The target is a protein from Actinomycetes that contains a mannitol dehydrogenase C-terminal domain, and the sequence used here may represent only one domain of it.

Target sequence: MALLNGSHSLLAYAGTIVGHETVADAIGDERCRSWVEAWWDEACRQLPLPGDELDAYRAALLDRFANPNIRHALAQIAGDGSLKLPVRIVPTLRAEVAAGRTPTGAARVIAAWVLHLRGLGAPVKDVNAERLTPLAEGTLDESVGKVLTFLDADLPGVREAVLAAAQELAASAS

The binder is a nanobody of 114 residues, numbered sequentially along the chain rather than by an antibody scheme.

Starting sequence: QVQLVESGGGLVQAEGSLRLSCLVSGDTSSVLLLGWYRQAPGKQREFVARITRRGRTNYADSVRGRFTISKDNSKKTLYLQMGSLQPEDTAVYYCRLLGLNVYWGQGTQVTVSS

Folding the sequences together gives this model.
């Protein structure tokens, strides 16, 4: 479930920022597919499964995401990121940092959420909206720092990775 | 630096209309989106509408169908056309710009009488 839920969050925030409305539309964009694969590379390191089983599962997930008969609205999936990201993304990010790696895939999800809070992509709908509003203010770097503090994810190298990913994604915003 | 100045607020009777304007001055080369927010007395500032650089729009559910956001890039002006106004729309309306930073205007008062 971690692979499915984490990629839904990535597509909900980054996919809407680059102009997509559904999971199927987003996964049809090679950029979004590459972002999902990078996230899966990180998340799969935490799963106690053989590599060929992980490969088959990832292929099945891509097929499911691409199915146009399964209409998943990205804006709906984007809801309650403050509850979802600490469970879906932060544990993998911590594991990557602890292993001495830069968590580029996990950082991209957080970067997309920072931009979402700042008004790009899907509208913000969150049970913690009052706590989130101040995190969106200021420069992008200031906002990244505040979001990482909120997520308890301000670990070595993470701020720089999130900021770089946010700058890249903002340049691609539709 | 960017500056935002709202205008067009005022007193209007229920079911009436107003058009708000927001003049944007300064360096606009990095603008990502423009938007309108509002704050009623005793409430938190809330989203009303936004428009991206490429013209995509989004609206709060409470105003969809009644309000229209638009921009005129040649005049550096953001608009909010408000129709079918109700007393619940009474608030200070703020213009917001997302670019390299987040900028807010000083606000314009809209009061809808019953």

The site on the target combines helices and loops. The helices contribute Arg118, Glu130, Ala136, Leu140, Ala170 and Ala171, and the loops contribute Gly19, Gly119 to Gly121, Pro123, Lys125, Glu137 to Thr139, Ala173 and the terminal Ser174. All structures and outcomes described here are model predictions, and none comes from an experiment. Each step mutates the best design so far, called the parent, and is judged against it. The first parent is the starting nanobody, which cannot be placed on the target with confidence.

The first step makes Leu33Phe in CDR1, where the leucine has no reliable contacts to describe. Predicted binding is weaker, and the parent is retained. The variant also lacks a dependable pose, so the structures offer no explanation.

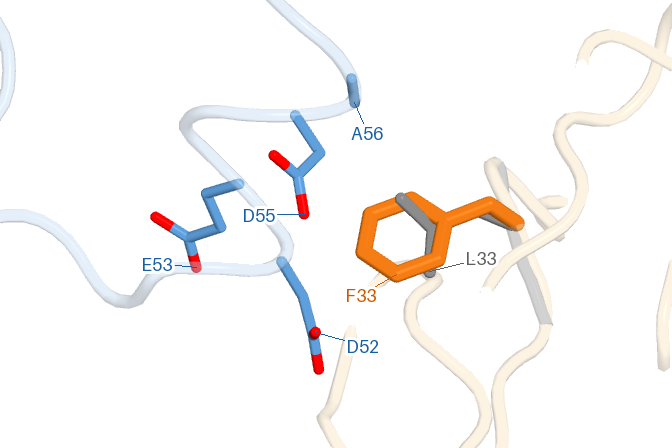
Leu33Phe near target Asp52, Glu53, Asp55 and Ala56, with the parent laid onto the variant's pose, the old side chain in gray, the new in orange and target residues in blue. Only one of the repeated predictions is pictured each time, with dashes for its possible hydrogen bonds; the description keeps to bonds found in a majority of the models.

Leu32Tyr + Arg50Trp introduces aromatic rings into CDR1 and CDR2, again replacing residues with no established partners. The pair is predicted to impair binding and is dropped. Placement remains uncertain, and the effects of the two mutations cannot be separated.

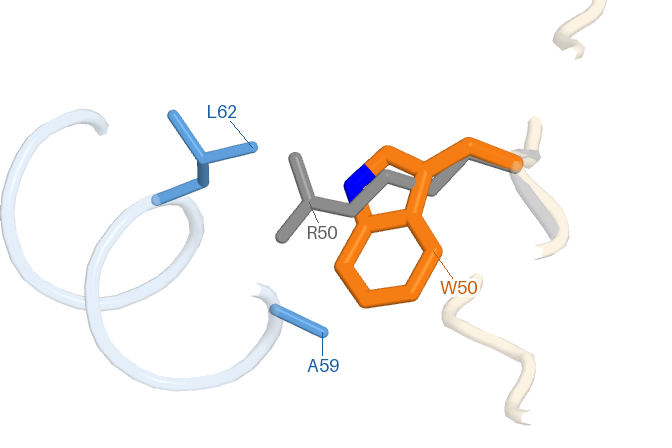
Arg50Trp near target Ala59 and Leu62, with the parent laid onto the variant's pose.

Arg54Lys + Leu100Glu exchanges one basic residue for another in CDR2 and puts an acid in CDR3, where neither original residue has a defined contact. Predicted binding is much stronger, and this variant becomes the parent. A credible pose now emerges, with Lys54 against target Ser174 and Glu100 at the fringe of target Arg118, Gly138, Thr139 and Leu140. An acid may suit the neighborhood of Arg118 better than a leucine does, but no salt bridge appears, and either mutation could be responsible.

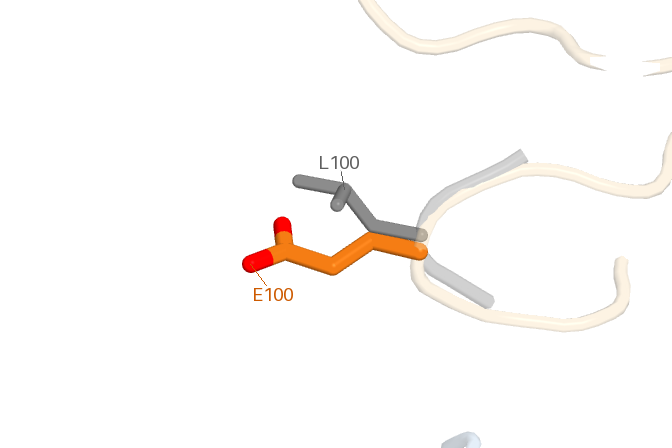
Leu100Glu, with no target residue near enough to be drawn.

Val102Ile adds one carbon to a CDR3 side chain that rests against target Glu137. This is predicted to impair binding severely, and valine stays. The variant can no longer be placed reliably, which suggests that the space beside Glu137 is too tight for even this conservative enlargement.

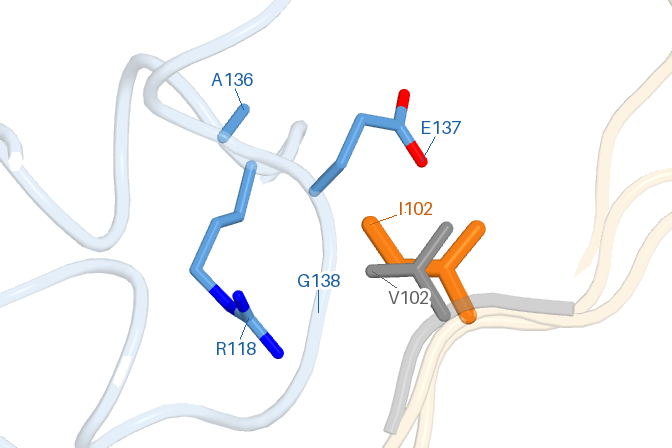
Val102Ile with target Arg118, Ala136, Glu137 and Gly138.

Leu98Glu places a charge in CDR3 where the leucine lies against target Arg118 and Leu120. Predicted binding is much weaker, so the parent stands. Glu98 keeps both neighbors and forms a salt bridge with Arg118, but binder Leu32 and Leu33 lose target Leu120, and binder Val102 loses target Glu137. A carboxylate beside this hydrophobic cluster probably costs more in desolvation and disturbed packing than the ion pair returns.

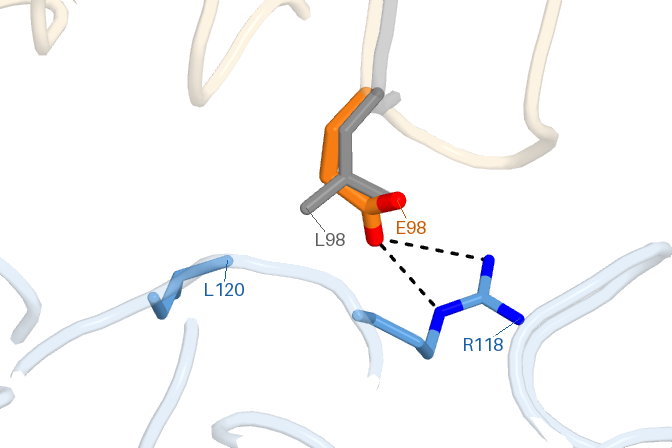
Leu98Glu with target Arg118 and Leu120.

In CDR2, Asn58Ala removes an amide that only grazes target Gly121. The mutation is predicted to improve binding greatly and is carried forward. Ala58 sits against target Pro123, and the binder's framework residue Phe47 now reaches the same proline. The small methyl group probably lets the surfaces approach more closely, giving the nonpolar proline ring a matching environment.

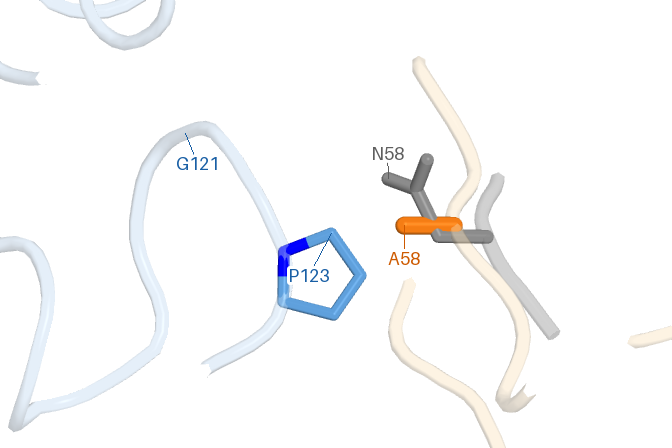
Asn58Ala with target Gly121 and Pro123.

Thr52Val + Arg56Tyr alters two CDR2 residues that meet target Ser174. The threonine lies against it and hydrogen-bonds to its backbone, while the arginine touches both it and target Gly19. Predicted binding is far weaker, and both mutations are discarded. The new residues still reach Ser174, but the hydrogen bond and the Gly19 contact are gone. Valine resembles threonine in shape but lacks the hydroxyl, which plausibly explains part of the loss, although the tyrosine may contribute too.

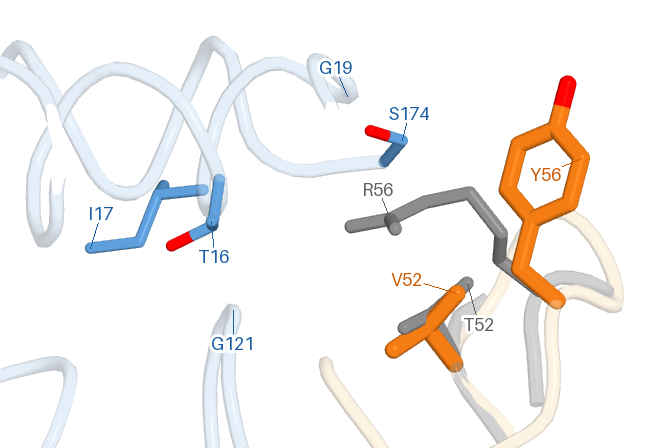
Thr52Val + Arg56Tyr with target Thr16, Ile17, Gly19, Gly121 and Ser174.

Gly99Gln + Asn101Ser acts on CDR3, where the glycine brushes target Arg118 and the asparagine rests on target Gly138 and Thr139. Predicted binding is essentially unchanged, and the parent is kept. Gln99 remains marginal to Arg118, and Ser101 only skims Arg118, Gly138 and Thr139. Backbone hydrogen bonds appear from binder Glu100 to target Arg118 and from binder Val102 to target Gly138, perhaps offsetting the looser side-chain fit.

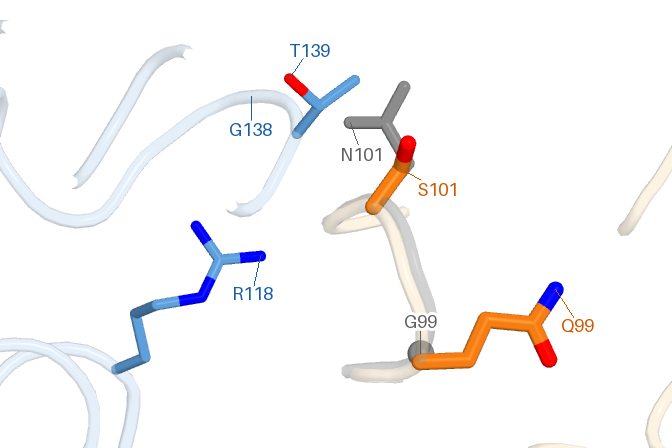
Gly99Gln + Asn101Ser with target Arg118, Gly138 and Thr139.

Arg96Leu replaces a CDR3 arginine that hydrogen-bonds to the backbone of target Arg118. A large loss of binding is predicted, and the arginine is retained. No reliable pose survives. Leucine has neither the reach nor the donor groups to make that bond, which therefore seems to be an anchor for the interface.

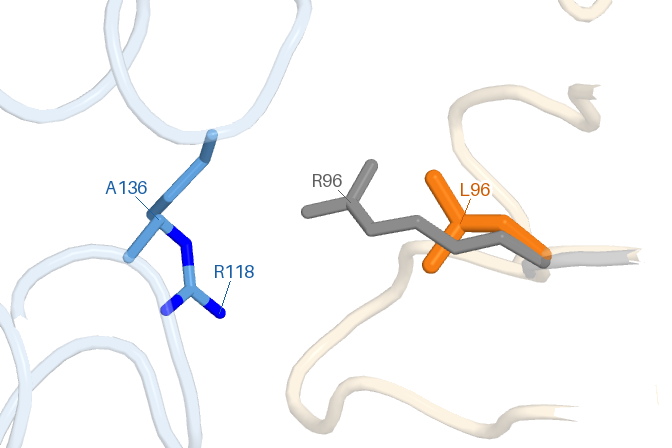
Arg96Leu with target Arg118 and Ala136, the variant being laid onto the parent's pose.

Thr52Gly + Gly99Arg removes the side chain bonded to target Ser174 and adds a long cation where glycine lightly touches target Arg118. Together they are predicted to impair binding strongly, and neither is kept. Gly52 and Arg99 make only glancing contact with those partners, while binder Arg56 leaves Ser174 and binder Ala58 leaves target Pro123. New hydrogen bonds, from binder Gln44 to target Glu130 and from binder Arg53 to the backbone of target Ala173, do not compensate. As with valine, losing the hydroxyl at 52 may loosen CDR2, though repulsion between Arg99 and Arg118 is also possible.

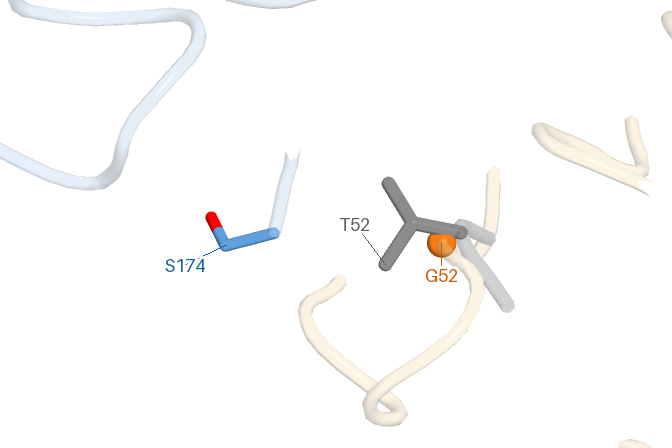
Thr52Gly with target Ser174.

Leu32Phe enlarges a CDR1 residue in contact with target Leu120 and Ala170. The resulting design has much weaker predicted binding and is set aside. Phe32 keeps Ala170 but loses Leu120, and binder Asn101 separates from target Gly138. The rigid ring probably fits this space less well than leucine and shifts the neighboring CDR3.

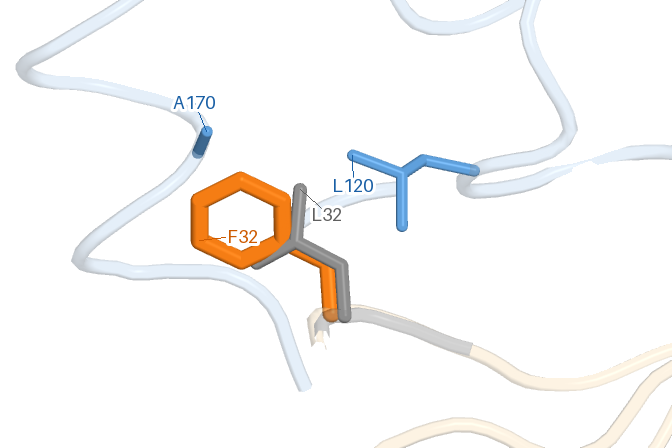
Leu32Phe with target Leu120 and Ala170.

Asn101Leu + Val102Phe puts larger hydrophobic groups in place of the CDR3 residues that line target Glu137, Gly138 and Thr139. This is predicted to impair binding greatly, leaving the parent in place. The nanobody adopts a different pose, with Leu101 against target Met1 and Phe102 against target Leu47, Leu49 and Tyr57. The polar loop presumably accommodates this bulk poorly, in keeping with the earlier result for isoleucine at 102.

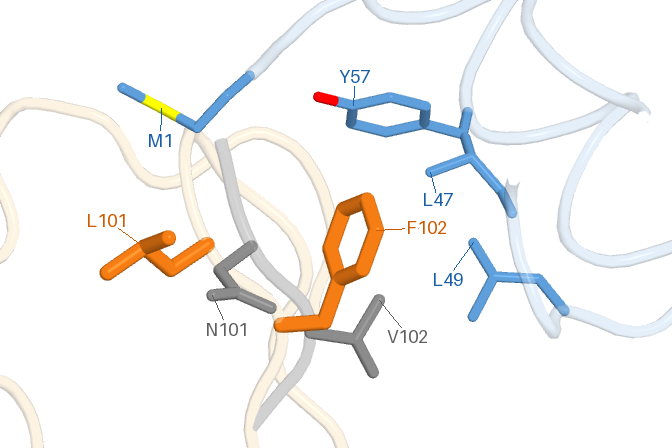
Asn101Leu + Val102Phe with target Met1, Leu47, Leu49 and Tyr57, the parent being laid onto the variant's pose.

Leu98Val + Asn101Thr introduces two compact, branched residues into CDR3. In this parent the leucine leans on target Arg118, and the asparagine on target Gly138 and Thr139. Predicted binding is stronger, and the variant becomes the new parent. Val98 retains only slight contact with Arg118, whereas Thr101 fits against Thr139 and hydrogen-bonds to the backbone of Gly138 and Thr139. Those bonds are a plausible source of the gain, with the branched side chain perhaps holding its hydroxyl in a way that serine did not. Neither mutation is tested alone, however.

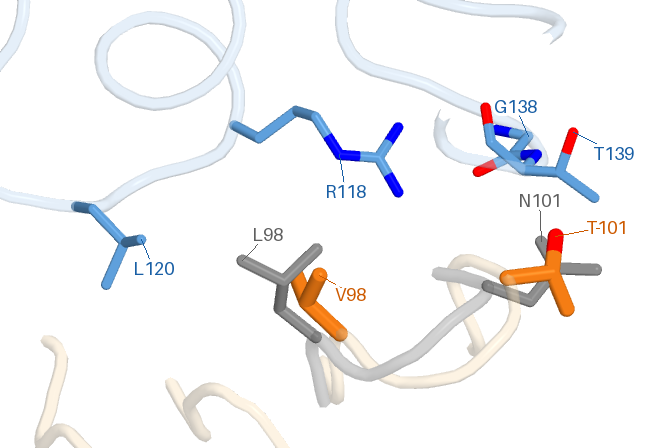
Leu98Val + Asn101Thr with target Arg118, Leu120, Gly138 and Thr139.

Arg50Phe replaces a CDR2 side chain that hydrogen-bonds to the backbone of target Gly119 and Gly121. Predicted binding becomes far weaker, and the mutation is rejected. The complex loses its well-defined arrangement. Glycines leave their backbone accessible to a guanidinium group, and a phenyl ring has no equivalent donors, so this arginine appears to be another anchor.

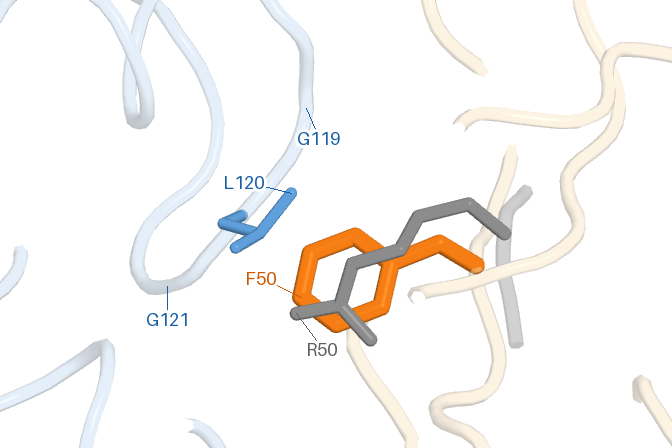
Arg50Phe with target Gly119, Leu120 and Gly121.

Arg96Asp + Val98Pro reverses the charge of the residue bonded to the backbone of target Arg118 and puts proline where valine just reaches that same arginine. The combination is predicted to impair binding severely and is not adopted. The variant has no trustworthy pose. Removing Arg96 could suffice, as it did with leucine, although proline may also distort CDR3.

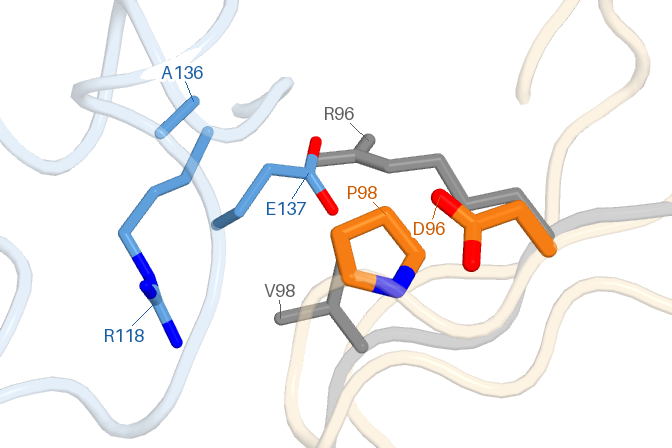
Arg96Asp + Val98Pro with target Arg118, Ala136 and Glu137, the variant being laid onto the parent's pose.

Ala58Gly deletes the methyl group that meets target Pro123. Predicted binding is weaker, so alanine remains. Gly58 makes no persistent contact with the target, and a new hydrogen bond from binder Arg56 to the backbone of target Gly19 does not make up the difference. Taken with the asparagine result, this suggests that position 58 needs a small nonpolar group rather than empty space.

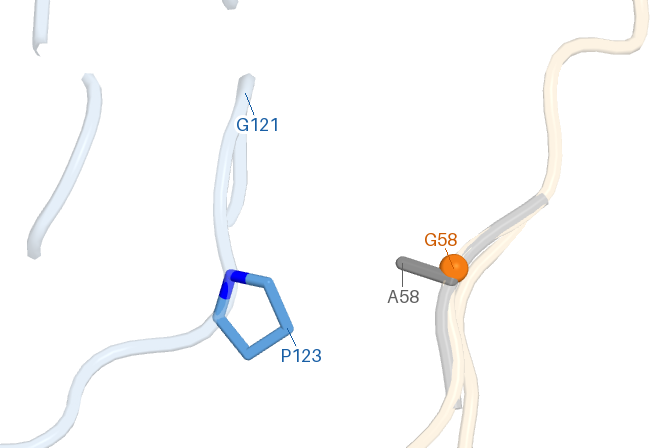
Ala58Gly with target Gly121 and Pro123.

The best design overall carries Arg54Lys + Asn58Ala + Leu98Val + Leu100Glu + Asn101Thr. Its interface is modelled with confidence, and its predicted binding is much stronger than that of the starting nanobody.

Final sequence: QVQLVESGGGLVQAEGSLRLSCLVSGDTSSVLLLGWYRQAPGKQREFVARITRKGRTAYADSVRGRFTISKDNSKKTLYLQMGSLQPEDTAVYYCRLVGETVYWGQGTQVTVSS

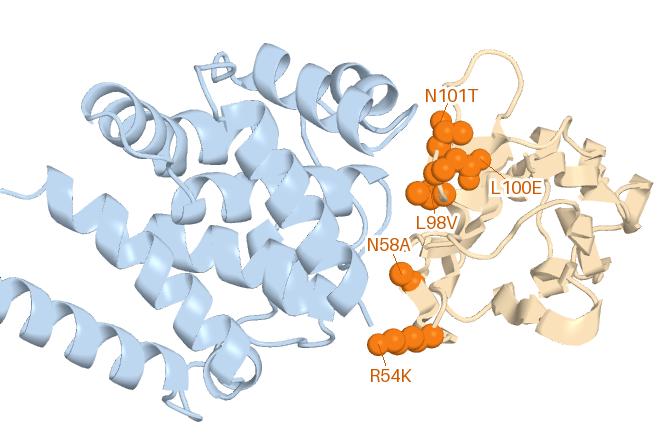
The whole final complex, with the target in pale blue, the binder in pale orange and the side chains that differ from the start as orange spheres.

Against this target, the predictions favor side chains that hydrogen-bond to exposed backbone. Binder Arg50 serves target Gly119 and Gly121, and Arg96 serves Arg118, and these two have the clearest support. Small hydroxyl-bearing residues appear to play a similar part, with Thr52 at target Ser174 and Thr101 at target Gly138 and Thr139, although both were changed only alongside other residues.

Around these bonds, the predictions favor nonpolar groups of modest size: binder Leu32 at target Ala170, Leu33 at Gly119 and Leu120, Ala58 beside Phe47 at Pro123, and Val102 at Glu137. Binder Lys54 and Arg56 flank target Ser174, and Glu100 is retained without a demonstrated role of its own. The framework adds Gln44 against target Glu130, a salt bridge from Asp61 to Lys125 and a hydrogen bond from Trp104 to Glu137, none of them tested by mutation. The predictions argue against replacing either anchoring arginine, removing the hydroxyl at 52, adding bulk at 32 or 102, reducing 58 to glycine, or placing an acid at 98, even when it gains a salt bridge.